Mutations in a minibinder against a Limosilactobacillus tail assembly chaperone

Target, the tail assembly chaperone: MMELTVNNKELQLKFNFSSLSLWEEKILDSEGNKQDDAEMFDAIFTGLVQKSPRMLVNIINGGLAYLKNDKPSYSEVFDAVSELMGSEGVDKLAQDLMAELTANGFFKGSMKQWINSIKRQIKGYDKFFKELKKPAKSATPEEKKNYQQMVRRYQLLKDQSKPLLDEFDKMLKDTETTL

Starting minibinder: MSSLFSFFSNRSFRRKLRRFFIELIEFLKEAYEFAKKNGGSNEAAEAYLDFYNKVKSIYRRLFV

Predicted complex (target, then binder):
Amino acid sequence: MMELTVNNKELQLKFNFSSLSLWEEKILDSEGNKQDDAEMFDAIFTGLVQKSPRMLVNIINGGLAYLKNDKPSYSEVFDAVSELMGSEGVDKLAQDLMAELTANGFFKGSMKQWINSIKRQIKGYDKFFKELKKPAKSATPEEKKNYQQMVRRYQLLKDQSKPLLDEFDKMLKDTETTL
Amino acid sequence: MSSLFSFFSNRSFRRKLRRFFIELIEFLKEAYEFAKKNGGSNEAAEAYLDFYNKVKSIYRRLFV
């Protein structure tokens, strides 16, 4: 359970549909436009991983959305979170927020989709290599050498991807134990 | 969940993932050029370029 002290009041953070509604309004792309939910959660989870102070404020602001008329202003939340980052450190705050969001089954599915999207990008080399045409027997030595270099690069990607995918699969398995 | 944050905070894992994405970006660039030179269709070349741009986008979001 996470709390934020704002104006000498201790406020409990709650991440629910009110949070989602506020994030959809406030977490915008670089051009100021609303994002679809997948893009919005990508911004949230990358911001947590990169420990973006602005994103941490935005996430916490949504955690107070359930207060409605009693919610502190964005400016008040910004100041309170800035003070908290100074006293506890950005690393600990990002860790606590990630844990709070993903302990809630409401946001756990979005996190799994985000991890799976990263895994799909990691796997993509395989299809594109297999669609490459092998050089004809009559091809120049240069063309054959270039293809052989592509084969070596493919093997390196395959070898590197295996342990990375195993770690992401471990992350996904670890998230299945809640609820 | 501590597992997810721990992995992305782990310098060794982050470095290996970053290096993989750099290698993947270079592979897709070379595969595109290879496919164009060896009689690939414009549609195949566009598929390589589309994926290349998607991978560059995710690399930017995670590491830049």

All structures and binding effects described here were computed rather than measured.

1. L17→E/F27→Y altered the binder's second helix, where L17 touched target L164 and F168, and F27 lay among target residues including Y125, F129 and L157. The mutant was predicted to bind much more weakly and could not be placed reliably on the target. Burying a charge or a hydroxyl at these hydrophobic sites was probably costly. The starting design remained the baseline, which changed only when a mutant improved on it.

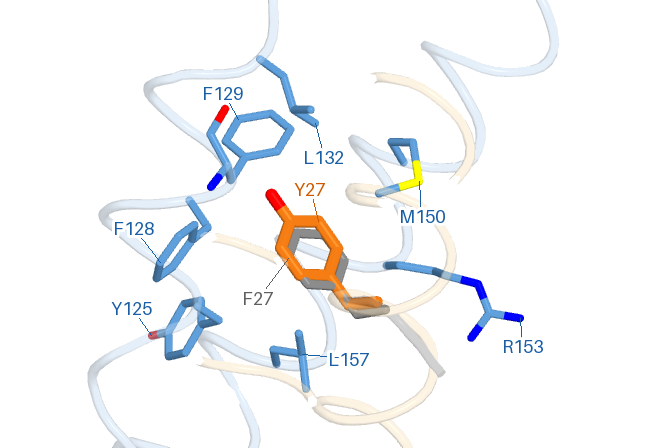
F27→Y overlaid on the earlier pose near target Y125, F129 and L157, with the old side chain gray, the new one orange and target residues blue. Dashes in these pictures mark polar contacts in a single prediction; the description keeps to bonds found in a majority of the models.

2. S3→T/F5→L/F8→L changed the first helix. S3 hydrogen-bonded to target D174, F5 touched target K51, A94, Q95 and M98, and F8 met target V49, W114 and F168. Predicted binding was essentially unchanged. The hydrogen bond disappeared and L5 kept only M98, but L8 retained the old contacts, suggesting that position 8 did not need a ring.

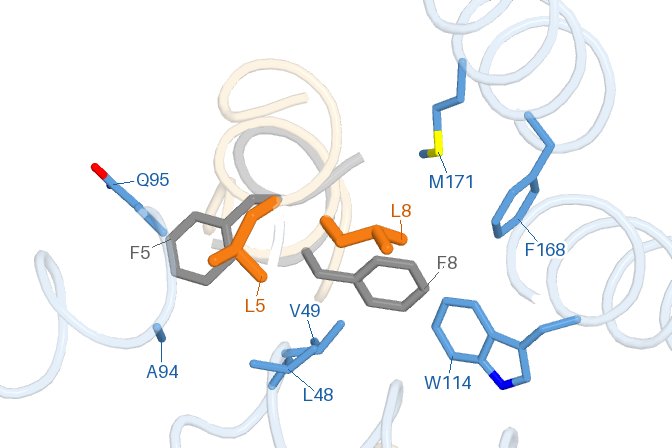
F8→L and F5→L near target V49, A94, W114 and F168.

3. S3→N/V55→S replaced the serine bonded to target D174 and a third-helix valine that grazed target Q121. Predicted affinity rose, and this mutant became the baseline. N3 made no lasting contact, whereas S55 hydrogen-bonded to Q121. Giving that amide a polar partner plausibly helped, although neither mutation was tested alone.

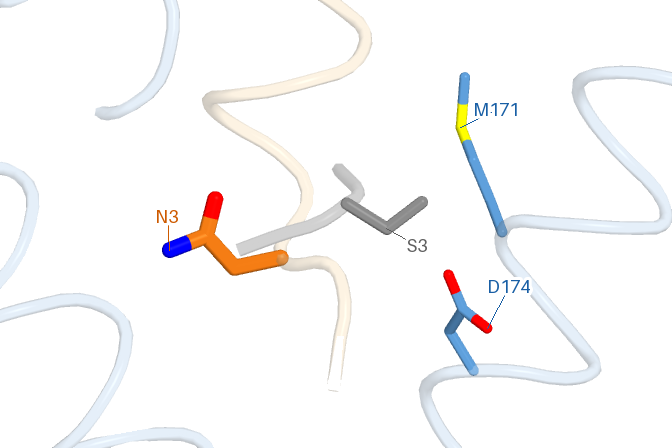
S3→N beside target M171 and D174.

4. In L17→I/R61→L, the original leucine touched target L164 and F168, while the third-helix arginine met target T46 and formed a salt bridge with D42. The pair was predicted to destabilize the complex severely. I17 lost L164, and L61 touched D42 without balancing its charge. Either the branched shape of isoleucine or the missing salt bridge could have been responsible.

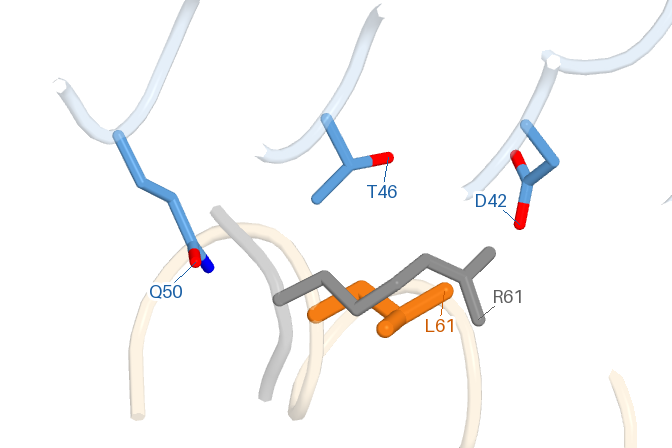
R61→L near target D42, T46 and Q50.

5. F13→V/L24→F/E30→A spanned the second helix. F13 covered target L164, E167, F168 and M171, L24 touched target Y125 and L157, and E30 paired with target R153. Predicted binding was weaker. V13 reached only E167, and A30 touched target M150 but offered no salt bridge. These losses probably outweighed the contact F24 added with target G124.

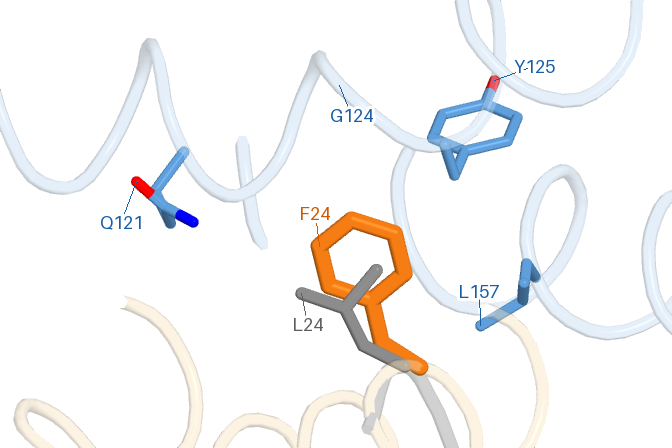
L24→F near target G124, Y125 and L157.

6. F7→L/F34→Y/Y48→I involved every helix. On the target, F7 touched K170 and M171, F34 touched L132, N146 and Y147, and Y48 lay against F128 and L132, hydrogen-bonding to the F128 backbone. The mutant was predicted to bind more tightly and became the baseline. L7 met target E167, F168 and M171, while I48 kept only F128. Y34 added target M150 and K133, hydrogen-bonding to the latter's backbone. Tyrosine may have suited this exposed loop backbone, though its contribution was not isolated.

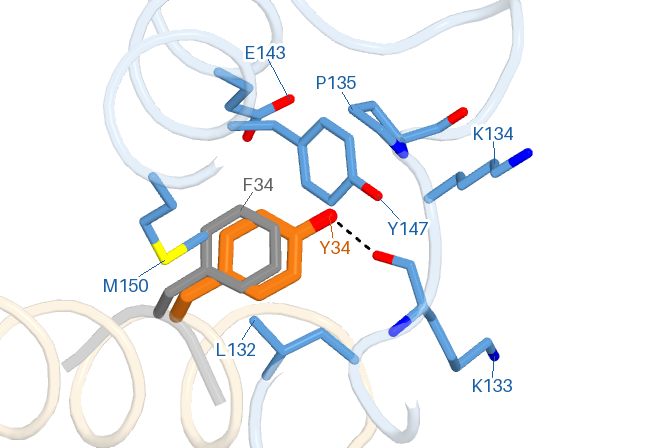
F34→Y near target L132, K133, Y147 and M150.

7. L28→E/F51→Q/F63→H replaced residues that brushed target F128 (L28) and Q50 (F63), along with F51, which rested on target Q121, G124 and F128 from the third helix. Predicted affinity fell sharply. Q51 gained a hydrogen bond to Q121 but lost G124, E28 pressed against F128, and H63 stayed peripheral. Surrounding the F128 ring with polar and charged groups was the likely cost.

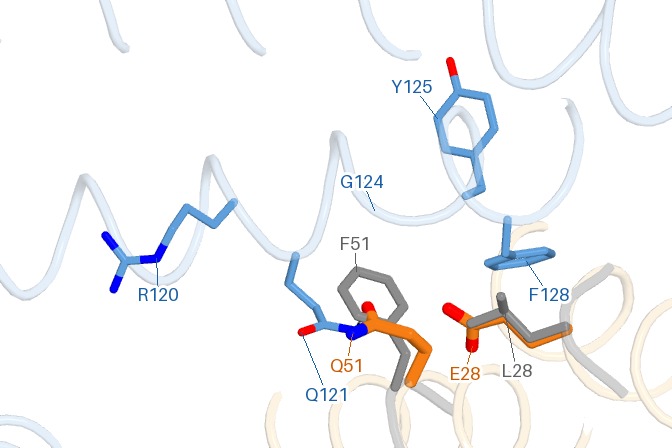
F51→Q and L28→E near target Q121, G124 and F128.

8. A47→M/F51→T changed third-helix residues that both touched target F128. The combination was expected to hurt binding. M47 extended to target K127, while T51 kept F128 but no longer packed against Q121 or G124. Threonine was probably too small to cover the surface left open by the missing glycine side chain.

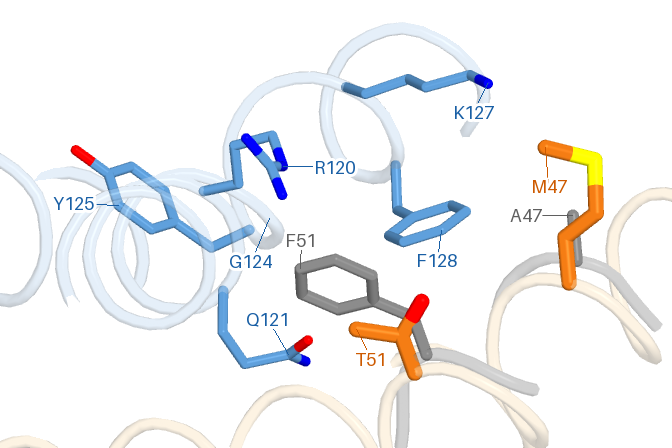
F51→T and A47→M near target G124, K127 and F128.

9. M1→V/L17→W/E23→P altered a terminal residue loosely contacting target A99 and T102, the leucine against target L164 and F168, and a glutamate paired with target R153. Predicted binding was far weaker. V1 packed more closely and W17 additionally reached target I118 and I122, but binder F21 lost target Q121 and I122, suggesting crowding. P23 gave up the salt bridge and may also have distorted the second helix.

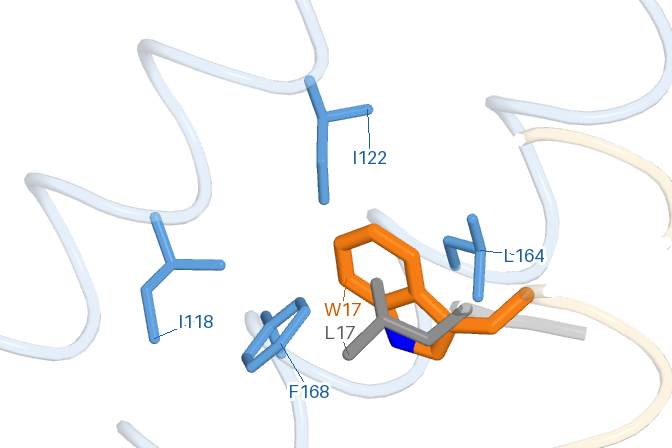
L17→W among target I118, I122, L164 and F168.

10. In A35→L/I48→T, the alanine at the far end of the second helix skimmed target L132, and the isoleucine touched target F128. Predicted affinity held roughly steady, so neither mutation was kept. L35 packed against L132 and T48 preserved the F128 contact, suggesting some latitude in size and polarity here.

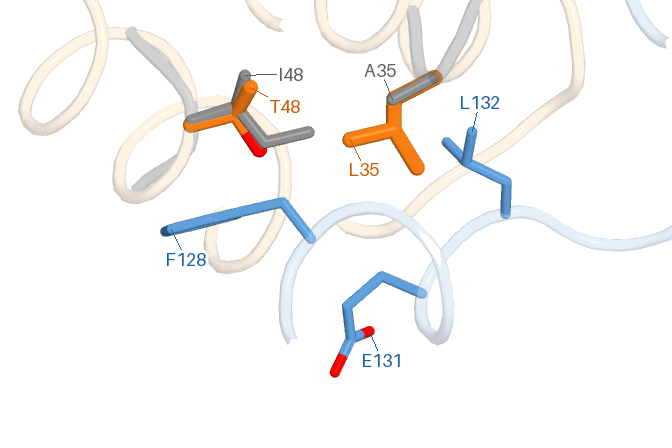
I48→T and A35→L near target F128 and L132.

11. F8→Y/F51→L changed the rings that met target V49, W114 and F168 (F8) and target Q121, G124 and F128 (F51). The mutant was predicted to bind much more weakly. Y8 kept only V49, and L51 lost Q121. Since leucine had been tolerated at position 8, the hydroxyl may have fitted poorly in that hydrophobic site, although losing the F51 ring could also have contributed.

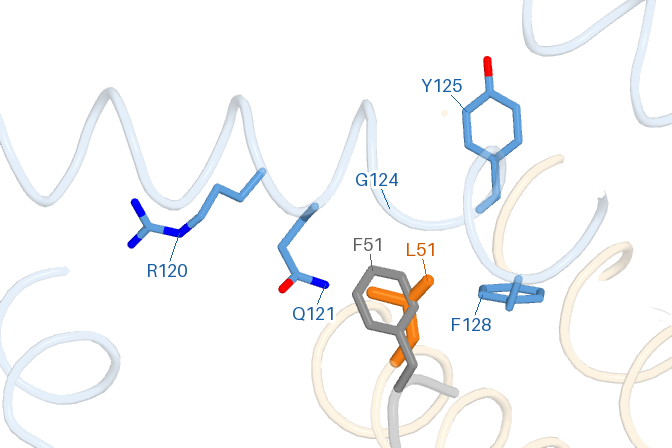
F51→L near target Q121, G124 and F128.

12. E23→A/I48→T replaced the binder residues paired with target R153 and resting on target F128, respectively. This was predicted to destabilize the complex. The binder shifted, leaving A23 only just in reach of target L157 and T48 hydrogen-bonded to target Y125. Because I48→T had been tolerated in mutant 10, E23→A was the likelier cause.

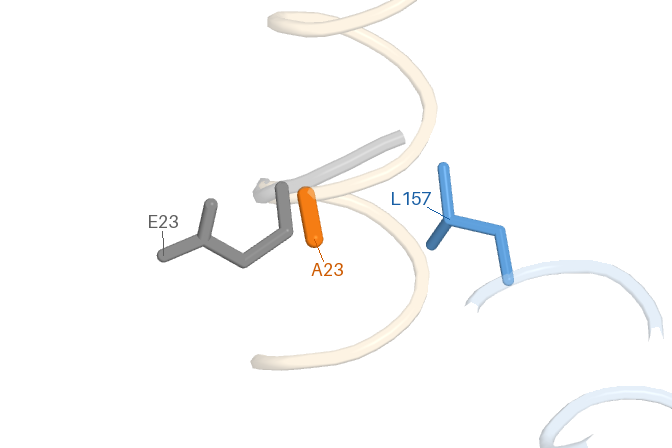
E23→A near target L157, with the earlier binder overlaid on the new pose.

13. In F27→T/L62→I, the ring had touched target Y125, F129, R153 and L157, while the leucine near the C-terminus made only light contacts around target Q50. Predicted affinity fell. I62 reached target I118 and formed a backbone hydrogen bond to Q50, but T27 lost Y125 and F129 while gaining target Y154. The small polar side chain probably underfilled this aromatic site.

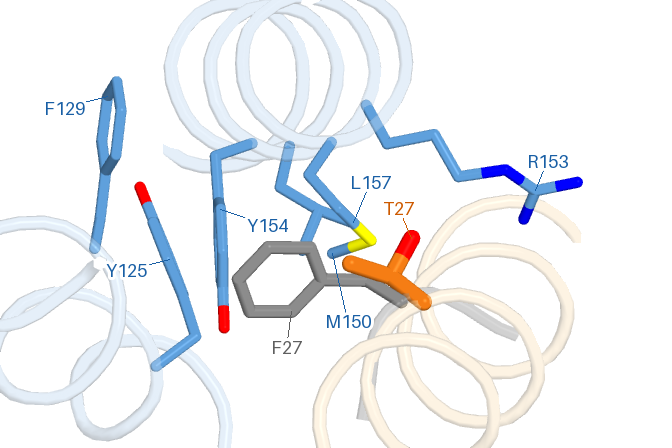
F27→T among target Y125, F129, Y154 and L157.

14. F5→L/E30→D/A35→V changed residues touching target K51, A94 and Q95 (F5), M150 and R153 (E30) and, faintly, L132 (A35). Predicted binding was about the same, and the baseline stood. L5 exchanged K51 for target L48, V49 and M98, V35 remained marginal, and D30 kept its salt bridge, so the substitutions apparently preserved enough of the original chemistry. Binder E23 lost its bridge to R153 without evident penalty, so that bond alone may not explain mutant 12.

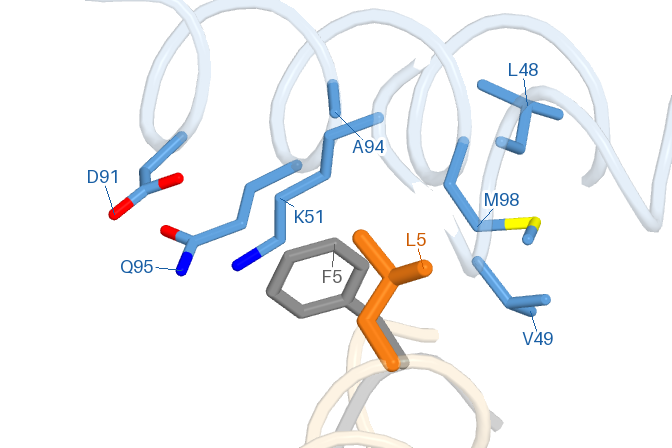
F5→L near target L48, V49, A94, Q95 and M98.

15. K54→D/S55→T altered third-helix neighbors facing target Q121, which K54 scarcely reached and S55 hydrogen-bonded to. The pair was expected neither to help nor to hurt appreciably, and was not kept. T55 preserved the bond and D54 stayed marginal, suggesting that either hydroxyl residue served and that the charge at position 54 mattered little.

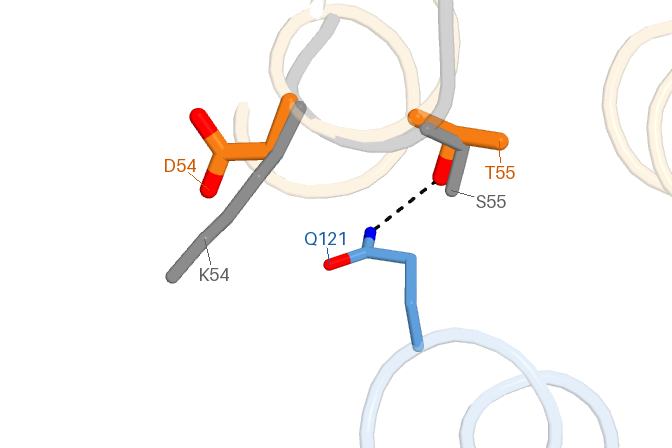
S55→T and K54→D beside target Q121.

The best design was mutant 6, which carried S3→N/F7→L/F34→Y/Y48→I/V55→S and was predicted to bind more tightly than the start, with a confidently modelled interface.

Final minibinder: MSNLFSLFSNRSFRRKLRRFFIELIEFLKEAYEYAKKNGGSNEAAEAILDFYNKSKSIYRRLFV

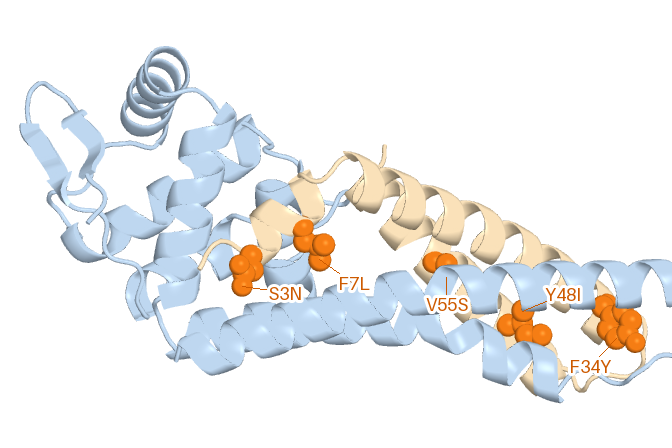
The final complex, with the target pale blue, the binder pale orange and side chains that differ from the start shown as orange spheres.

Although mutations were never tested singly, the predictions favored a closely fitted hydrophobic core. Binder L4, L7, F8, F13 and L17 covered the target surface around W114, L164 and F168, with leucine also acceptable at position 8. F20, F21, L24 and F27 continued along target I122, Y125 and L157, and F51 covered G124 and F128. Every mutant replacing L17, F27 or F51 had weaker predicted binding, even when the replacement was similar.

Around this core, the predictions favored tyrosine at binder position 34 for the target K133 backbone, serine or threonine at 55 for Q121, acidic residues at 23 and 30 for R153, and arginine at 61 for D42. Binder positions 3, 5, 35, 48 and 54 appeared permissive. The changes to avoid were charges or hydroxyls in the core, shrinking its large aromatic residues at 13, 27 and 51, extra bulk at 17, and proline within the second helix.